# Minibinder design against a DUF2993 domain-containing protein

The binder covered a largely hydrophobic surface of helices, strands and loops on the DUF2993 domain-containing protein from Phormidium ambiguum IAM M-71.

Target sequence: MISKVLSPAVKLWLRSQVEQVADLQLQIEGGDRQILSGYIPKVTLFTSRAIYQGLHLQQIKLIAENIRINLGQVIKGKPLRLLEPIRAQGELLLSEDDLNASLNSDLLISGLNEFCRMLLKTAGANSPTFPNQQIHWQKILVDGNQIHLKGSLVENNSPIVITTGVSVSDGNQLHLDNPQMQGNLGLNSPNLTSLTIDLGSDVDIQELTFSNGQLICRGSISVTSD

Starting binder, 91 residues in three helices: QDSLLDFLEKLVEELLEEVEENGKDGKDSEAYAELRRMAKLFMKIAKKFDKSVKKVKNVITQIIYNIIFGAILSALFRMMEDEFKKFKKKK

The two are predicted to dock like this:
Amino acid sequence: MISKVLSPAVKLWLRSQVEQVADLQLQIEGGDRQILSGYIPKVTLFTSRAIYQGLHLQQIKLIAENIRINLGQVIKGKPLRLLEPIRAQGELLLSEDDLNASLNSDLLISGLNEFCRMLLKTAGANSPTFPNQQIHWQKILVDGNQIHLKGSLVENNSPIVITTGVSVSDGNQLHLDNPQMQGNLGLNSPNLTSLTIDLGSDVDIQELTFSNGQLICRGSISVTSD
Amino acid sequence: QDSLLDFLEKLVEELLEEVEENGKDGKDSEAYAELRRMAKLFMKIAKKFDKSVKKVKNVITQIIYNIIFGAILSALFRMMEDEFKKFKKKK
């Protein structure tokens, strides 16, 4: 059956985009006539134990439905475009061990540094507290709806701990609740202000759960053509 | 990198080679011509998809484009196999 052969080919390409993956399953639903008209009713991707740019991802599930493309124009040499936005449903599962193994990832480190910068802005907008200090992030603990980020200043190895609650409202408003900072904390006011980050109108997170050393994120993303 | 395009090209060549080995009859020549046309369209579409995917910066969008690519190419390849089966039946 052709779909069995070409599904392995797409799986091979997807595997080439990751450093490692233990399981990768791809299902494409639709009749050939539908697909060749530019309509794909549903696709499902499942991966387990993937490593992407250093990020350790225990499980990813992705579902996209009602895909409509300009296949007739592509045949005539035009670029592929989506005729309608696609709402891609996703589920991501990370263990505490995965998060800690990911501390070698530039993607995660950059995100942690960005979060740290935003939090410090709320605490000392008019104070030059951490303008150029680098942090060596060493450990992540997940406990209830709280995340504990442990690290040290590269300059002098002083320990830093940031603790915050994390939640989502309205699908795309990420809340850092009651953040606390210890370490470089000889500074007079370590009171961080709760922060809300807008993830954008394309994002709709339906579940963000921290429990028993695991992070579960379930939601959807709107995919459009440029 | 050795890519999905290289793999797909190998599959198409293997199919065309099998048909060519059996293509001494006029009917076999007609089936081979149809399969060759479909293979050329297949690879043209695959190359356009590959270029479109490489222009996309968003990883999630890239993944979805590649899945779309796989779905369309799977359907095209099934059509090619069906033509090949018709060729074998007539023998």
């Amino acid at each position: 059956m052709i779909s069995k052969v070409l599904s392995p080919a797409v799986k091979l390409w997807l595997r080439s985009q990751v450093e490692q993956v233990a399981d990768l399953q791809l299902q494409i639903e639709g009749g050939d006539r539908q697909i060749l008209s530019g309509y794909i009713p549903k696709v499902t991707l499942f991966t387990s134990r993937a490593i992407y740019q250093g990020l350790h991802l225990q499980q990813i599930k992705l579902i996209a439905e009602n895909i409509r493309i300009n296949l007739g124009q592509v045949i005539k040499g035009k670029p592929l475009r989506l005729l309608e936005p696609i709402r891609a449903q996703g589920e991501l599962l990370l263990s505490e061990d995965d998060l800690n193994a990911s501390l070698n990832s530039d993607l995660l480190i950059s995100g942690l540094n960005e979060f740290c910068r935003m939090l410090l802005k709320t605490a000392g907008a008019n104070s030059p507290t951490f303008p150029n200090q680098q942090i060596h992030w060493q450990k992540i603990l997940v406990d209830g709806n709280q995340i504990h980020l442990k690290g040290s200043l590269v300059e002098n190895n002083s320990p830093i701990v940031i603790t915050t609650g994390v939640s989502v409202s309205d699908g795309n408003q990420l809340h850092l609740d009651n953040p606390q900072m210890q370490g470089n904390l000889g500074l007079n006011s370590p009171n961080l202000t709760s922060l809300t980050i807008d993830l954008g109108s394309d994002v709709d997170i339906q579940e963000l759960t921290f429990s028993n050393g695991q992070l579960i994120c379930r939601g959807s993303i709107s995919v459009t053509s440029d | 990198q050795d890519s999905l395009l290289d793999f797909l090209e190998k599959l198409v060549e293997e199919l065309l080679e099998e048909v060519e080995e059996n293509g001494k009859d006029g009917k076999d020549s007609e089936a081979y011509a149809e399969l060759r046309r479909m293979a050329k369209l297949f690879m043209k579409i695959a190359k356009k998809f590959d270029k479109s995917v490489k222009k996309v910066k968003n990883v999630i969008t890239q993944i979805i484009y590649n899945i779309i690519f796989g779905a369309i190419l799977s359907a095209l390849f099934r059509m090619m196999e069906d033509e090949f089966k018709k060729f074998k039946k007539k023998k």

All structures and outcomes here were computed rather than measured, and real binding may differ.

## 1. I68W+F77W

Swapped into the starting binder, I68W+F77W impaired predicted binding and was dropped. Ile68, in binder helix 3, had nestled against target Ile40, Ile67 and Ile69, while binder Phe77 grazed target Leu6. The new design could not be placed reliably. Tryptophan may have been too bulky, but neither replacement was tested alone.

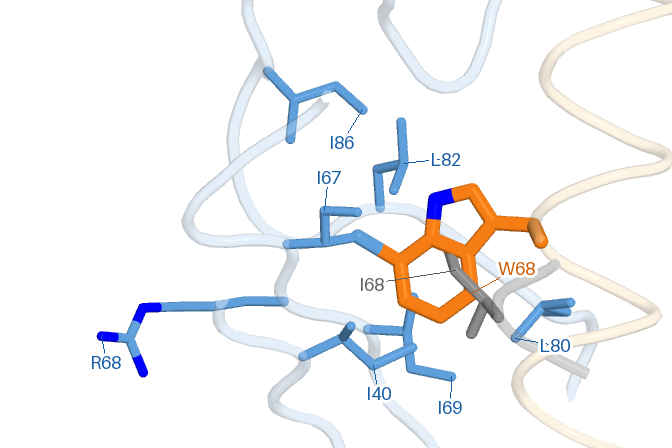
I68W, with the old side chain gray, the new one orange, and target residues including Ile40, Ile67 and Ile69 blue. Only one of the repeated predictions is pictured each time, with dashes for its possible hydrogen bonds; the text goes by what most predictions agree on, which may be fewer bonds.

## 2. I63E+I72V

The predicted outcome of I63E+I72V was essentially no change, so the starting binder stayed. In helix 3, position 63 touched the target only lightly as either residue. The shorter Val72 kept target Leu71 but lost Ile35 and Ile69, suggesting that those contacts were dispensable.

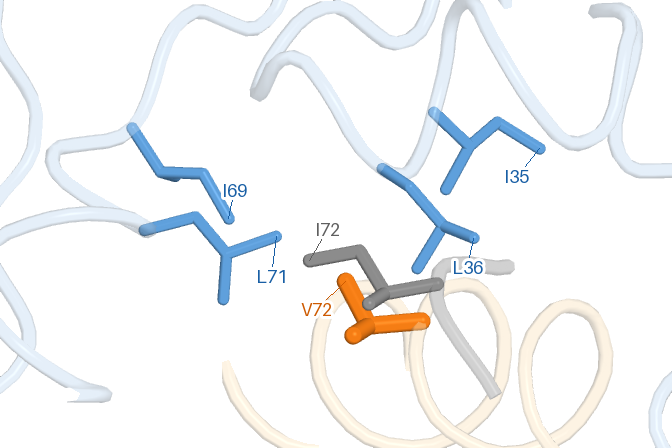
I72V beside target Ile35, Leu36, Ile69 and Leu71.

## 3. K48S+I64V+Y65I

Carrying K48S+I64V+Y65I, the binder was predicted to bind less well, and the design was discarded. Binder Lys48 had hydrogen-bonded to the backbone of target Gly77, Ile64 had touched target Val223, and Tyr65 had lain against target Leu80 and Leu82 while hydrogen-bonding to Ser225. Shortening all three plausibly removed support, though the resulting complex was too uncertain to interpret.

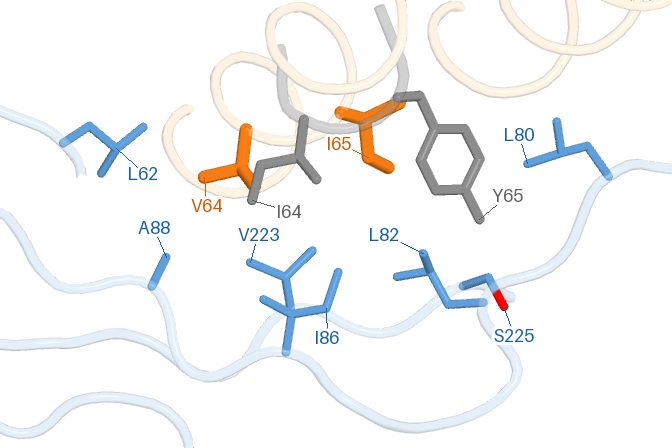
I64V+Y65I near target Leu80, Leu82, Val223 and Ser225.

## 4. L73E+L76M

Introducing L73E+L76M boosted predicted binding, making this design the running best. In helix 3, Leu73 had lacked a stable contact, whereas Glu73 reached target Ala9. Met76 rested on target Leu36, as leucine had. Glutamate may suit the interface edge, where its carbon chain can pack while its charge stays solvated, but either replacement could have been responsible.

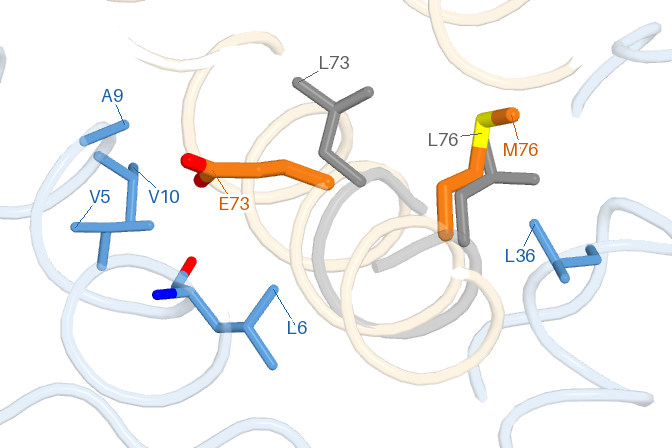
L73E+L76M with target Val5, Leu6, Ala9, Val10 and Leu36.

## 5. K48V+Q62K

For K48V+Q62K, the computed outcome was improved binding, and both were carried forward. Val48 in helix 2 gave up lysine's hydrogen bond to target Gly77, but stayed against Val74 and Gly77 and added Pro79. A compact nonpolar group may fit this patch better. Binder position 62 only brushed target Trp13, before and after.

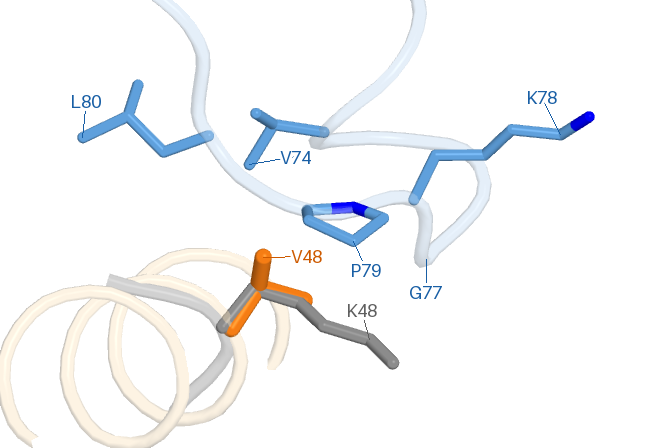
K48V beside target Val74, Gly77 and Pro79.

## 6. L11K+S74E

With L11K+S74E, modelled binding was about level with the running best, which was retained. Leu11 in helix 1 had leaned on target Val5 and Leu6, which lysine merely skimmed. Binder Glu74 gained a faint contact with target Pro8. The leucine's packing therefore seemed to matter little.

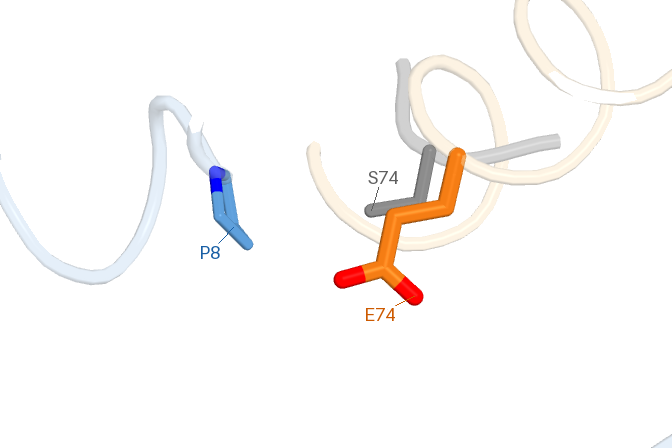
S74E near target Pro8.

## 7. E14R+A71R

Swapped into the running best, E14R+A71R weakened predicted binding and was not kept. Ala71 in helix 3 had sat among target Ile28, Ile35 and Ile40. Arginine lost Ile40 while forming a salt bridge with target Asp32 and a hydrogen bond to the Gly30 backbone. These may not have repaid the cost of putting a large, charged group in a hydrophobic spot. Binder position 14 had no lasting contact either way.

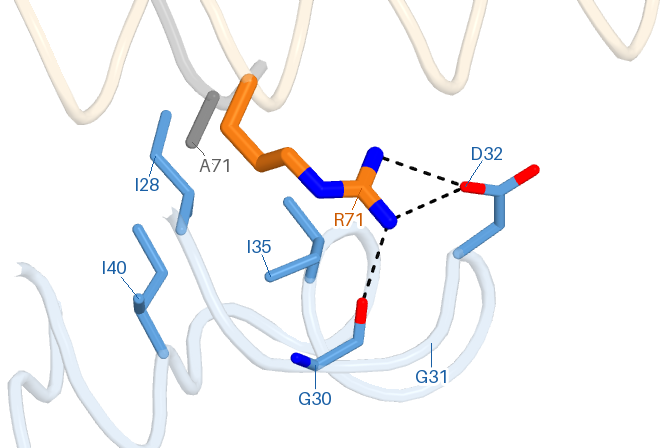
A71R among target Ile28, Gly30, Asp32, Ile35 and Ile40.

## 8. A71L+E81P

The outcome of A71L+E81P was a large loss in predicted binding, and the pair was dropped. Binder Leu71 retained alanine's partners, but Pro81 lost glutamate's hydrogen bond to target Ser3, and binder Ser52 lost its bond to target Leu80. Crowding at 71 would fit the arginine result, although proline could also have distorted helix 3.

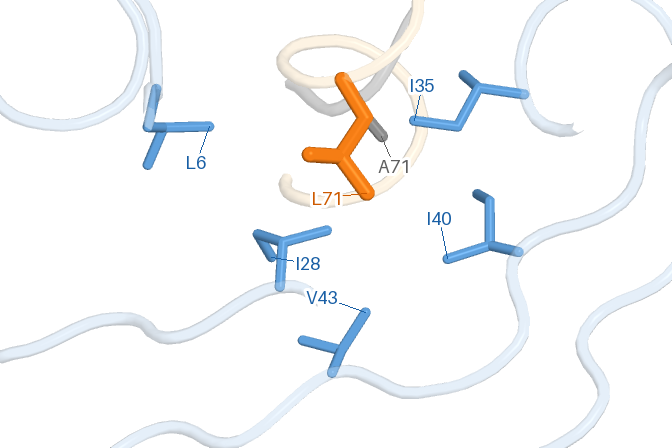
A71L among target Ile28, Ile35 and Ile40.

## 9. I60T+F84Y

Carrying I60T+F84Y, the binder was roughly unchanged in expected binding, and the running best stood. Thr60 in helix 3 preserved isoleucine's contact with target Ile221. Binder Tyr84 newly reached target Ile2, with no evident net benefit.

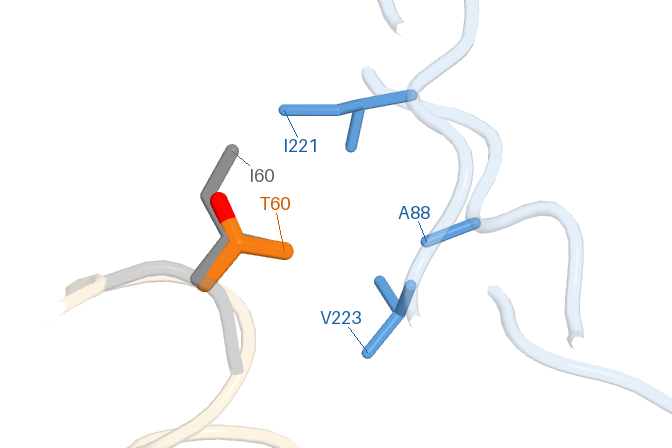
I60T beside target Ala88, Ile221 and Val223.

## 10. F49L+K55D+I60K

The F49L+K55D+I60K change strengthened predicted binding and was adopted. Binder Lys60 kept isoleucine's partner, target Ile221, and added Val223, a salt bridge to Asp202 and a hydrogen bond to the Ser222 backbone. Lysine's nonpolar stem and charged tip appeared well matched to this mixed surface. Binder Leu49 settled against target Val74 and Leu80, where phenylalanine had only grazed Leu80, so it may share the credit. Binder position 55 remained without a steady partner.

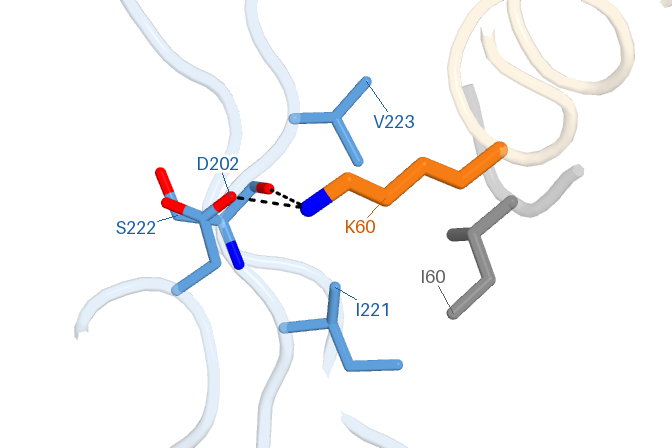
I60K with target Asp202, Ile221, Ser222 and Val223.

## 11. S3I+N66G

The modelled result of S3I+N66G was better binding, and the design became the running best. Ser3 in helix 1 had made no stable contact, but isoleucine covered target Ala9, Leu12 and Trp13. Binder Gly66 largely gave up asparagine's contact with Trp13, while binder Leu4 and Val53 moved against that ring. Added hydrophobic burial, perhaps helped by the room glycine left, could explain the gain.

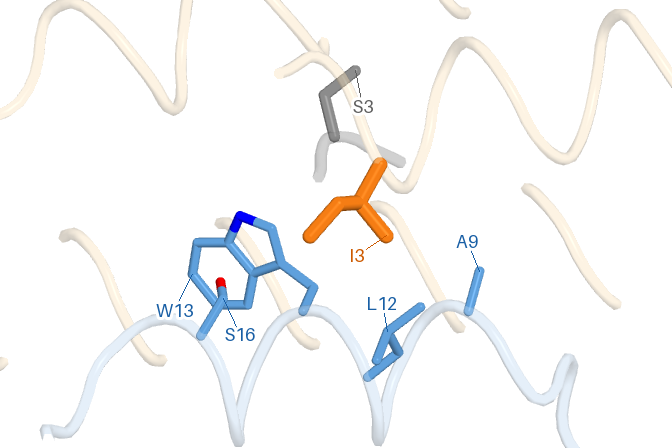
S3I beside target Ala9, Leu12, Trp13 and Ser16.

## 12. Q1S+V59P

With Q1S+V59P, the binder was predicted to bind about as well as before, and neither was kept. Pro59 in helix 3 loosened valine's contact with target Tyr52, and binder Lys60 slipped off target Ile221, apparently at little cost. The binder's first residue stayed unengaged.

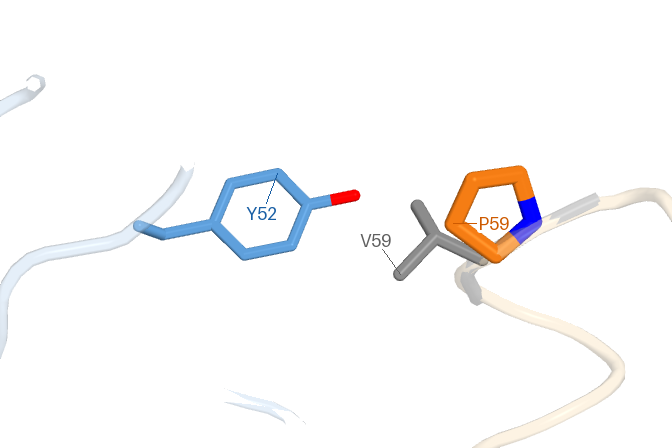
V59P near target Tyr52.

## 13. L41W+S52V

Placed in the running best, L41W+S52V sharply impaired predicted binding and was discarded. In helix 2, Trp41 met target Ile75 more fully than leucine had. Val52 still touched target Leu80 but, lacking a hydroxyl, lost serine's hydrogen bond to its backbone. Binder Thr61 also lost its bond to target Thr224. The Leu80 bond had vanished in design 8 too, suggesting that it mattered, though neither design isolated it.

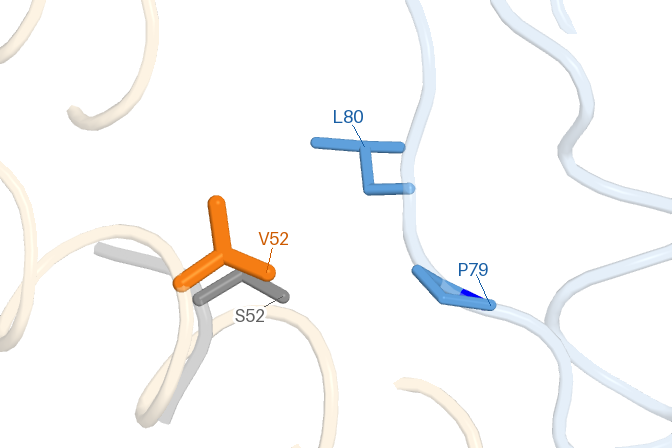
S52V beside target Pro79 and Leu80.

## 14. T61V+Y65I+G66M

The computed outcome of T61V+Y65I+G66M was a large loss of binding, leaving the running best in place. Binder Val61 lost threonine's hydrogen bond to target Thr224. Ile65 still touched target Leu80 but lacked tyrosine's bonds to Leu80 and Ser225 and its contact with Leu82. Binder Met66 lay against target Trp13, which binder Leu4 left. Lost hydrogen bonds and crowding could both have contributed.

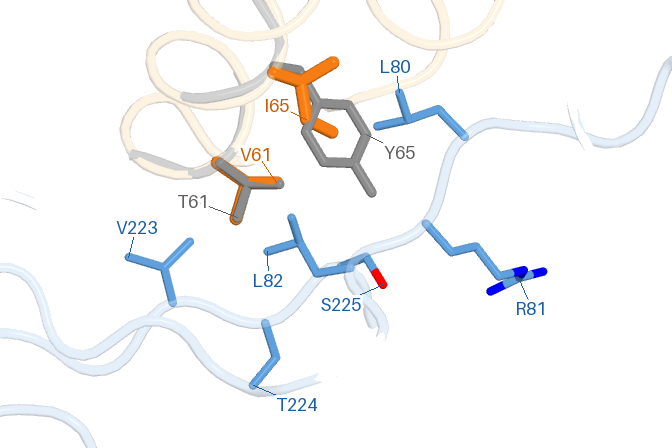
T61V+Y65I with target Leu80, Leu82, Val223, Thr224 and Ser225.

## 15. G26S+K40E+I72V

Carrying G26S+K40E+I72V, the binder roughly matched the running best in predicted binding and did not replace it. Positions 26 and 40 in helix 2 had no consistent partners. Val72 traded isoleucine's light, scattered contacts for firmer packing against target Leu71, again suggesting a tolerant position.

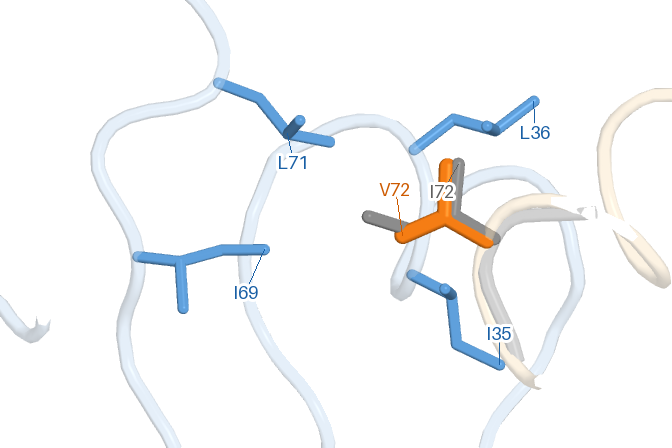
I72V among target Ile35, Leu36, Ile69 and Leu71.

## 16. K10E+K89A

Swapping in K10E+K89A did not appreciably alter expected binding, and the pair was left out. Neither binder position engaged the target steadily, before or after. Binder Ser74 lost a hydrogen bond to the target Ser7 backbone without apparent penalty.

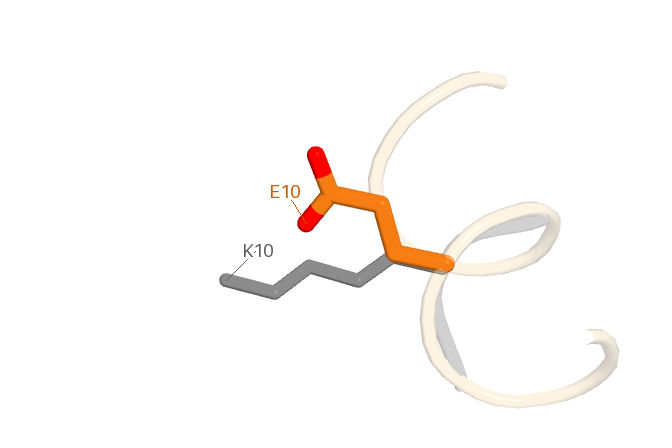
K10E, with no target residue close enough to be drawn.

## What this target wants from a binder

Design 11 was the overall best, combining S3I+K48V+F49L+K55D+I60K+Q62K+N66G+L73E+L76M. It was predicted to bind far better than the start, with a confidently modelled interface.

Final sequence: QDILLDFLEKLVEELLEEVEENGKDGKDSEAYAELRRMAKLFMKIAKVLDKSVKDVKNVKTKIIYGIIFGAIESAMFRMMEDEFKKFKKKK

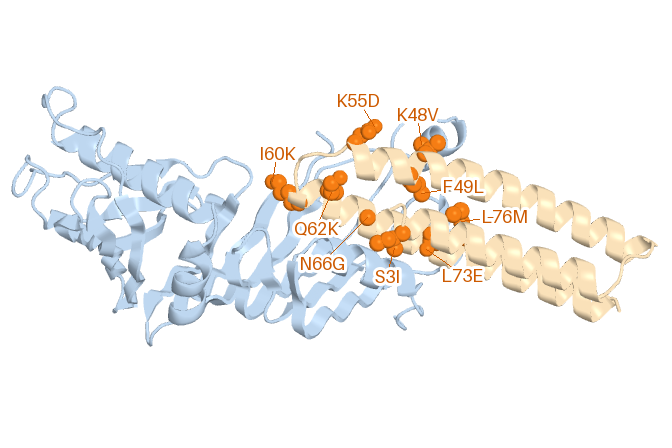
The final complex, with the target pale blue, the binder pale orange and side chains that differ from the start as orange spheres.

The predictions favored a hydrophobic center on binder helix 3, with Ile64, Ile67 and Ile68 against the target's aliphatic residues and a small Ala71 facing target Ile28. They also favored nonpolar flanks: binder Ile3, Leu4 and Val53 around target Trp13, with glycine at 66, and binder Val48 and Leu49 by target Val74.

The favored polar contacts ran from binder Ser52 and Tyr65 to the target Leu80 backbone, from Thr61 to target Thr224, and from Lys60 to target Asp202. Binder Glu73 finished hydrogen-bonded to target Ser7, and Arg78, never varied, paired with target Asp32.

The predictions argued against bulkier residues at binder positions 66, 68 and 71, proline at 81, and removal of the hydroxyls at 52, 61 and 65. Because every design combined replacements, each of these preferences remains an inference.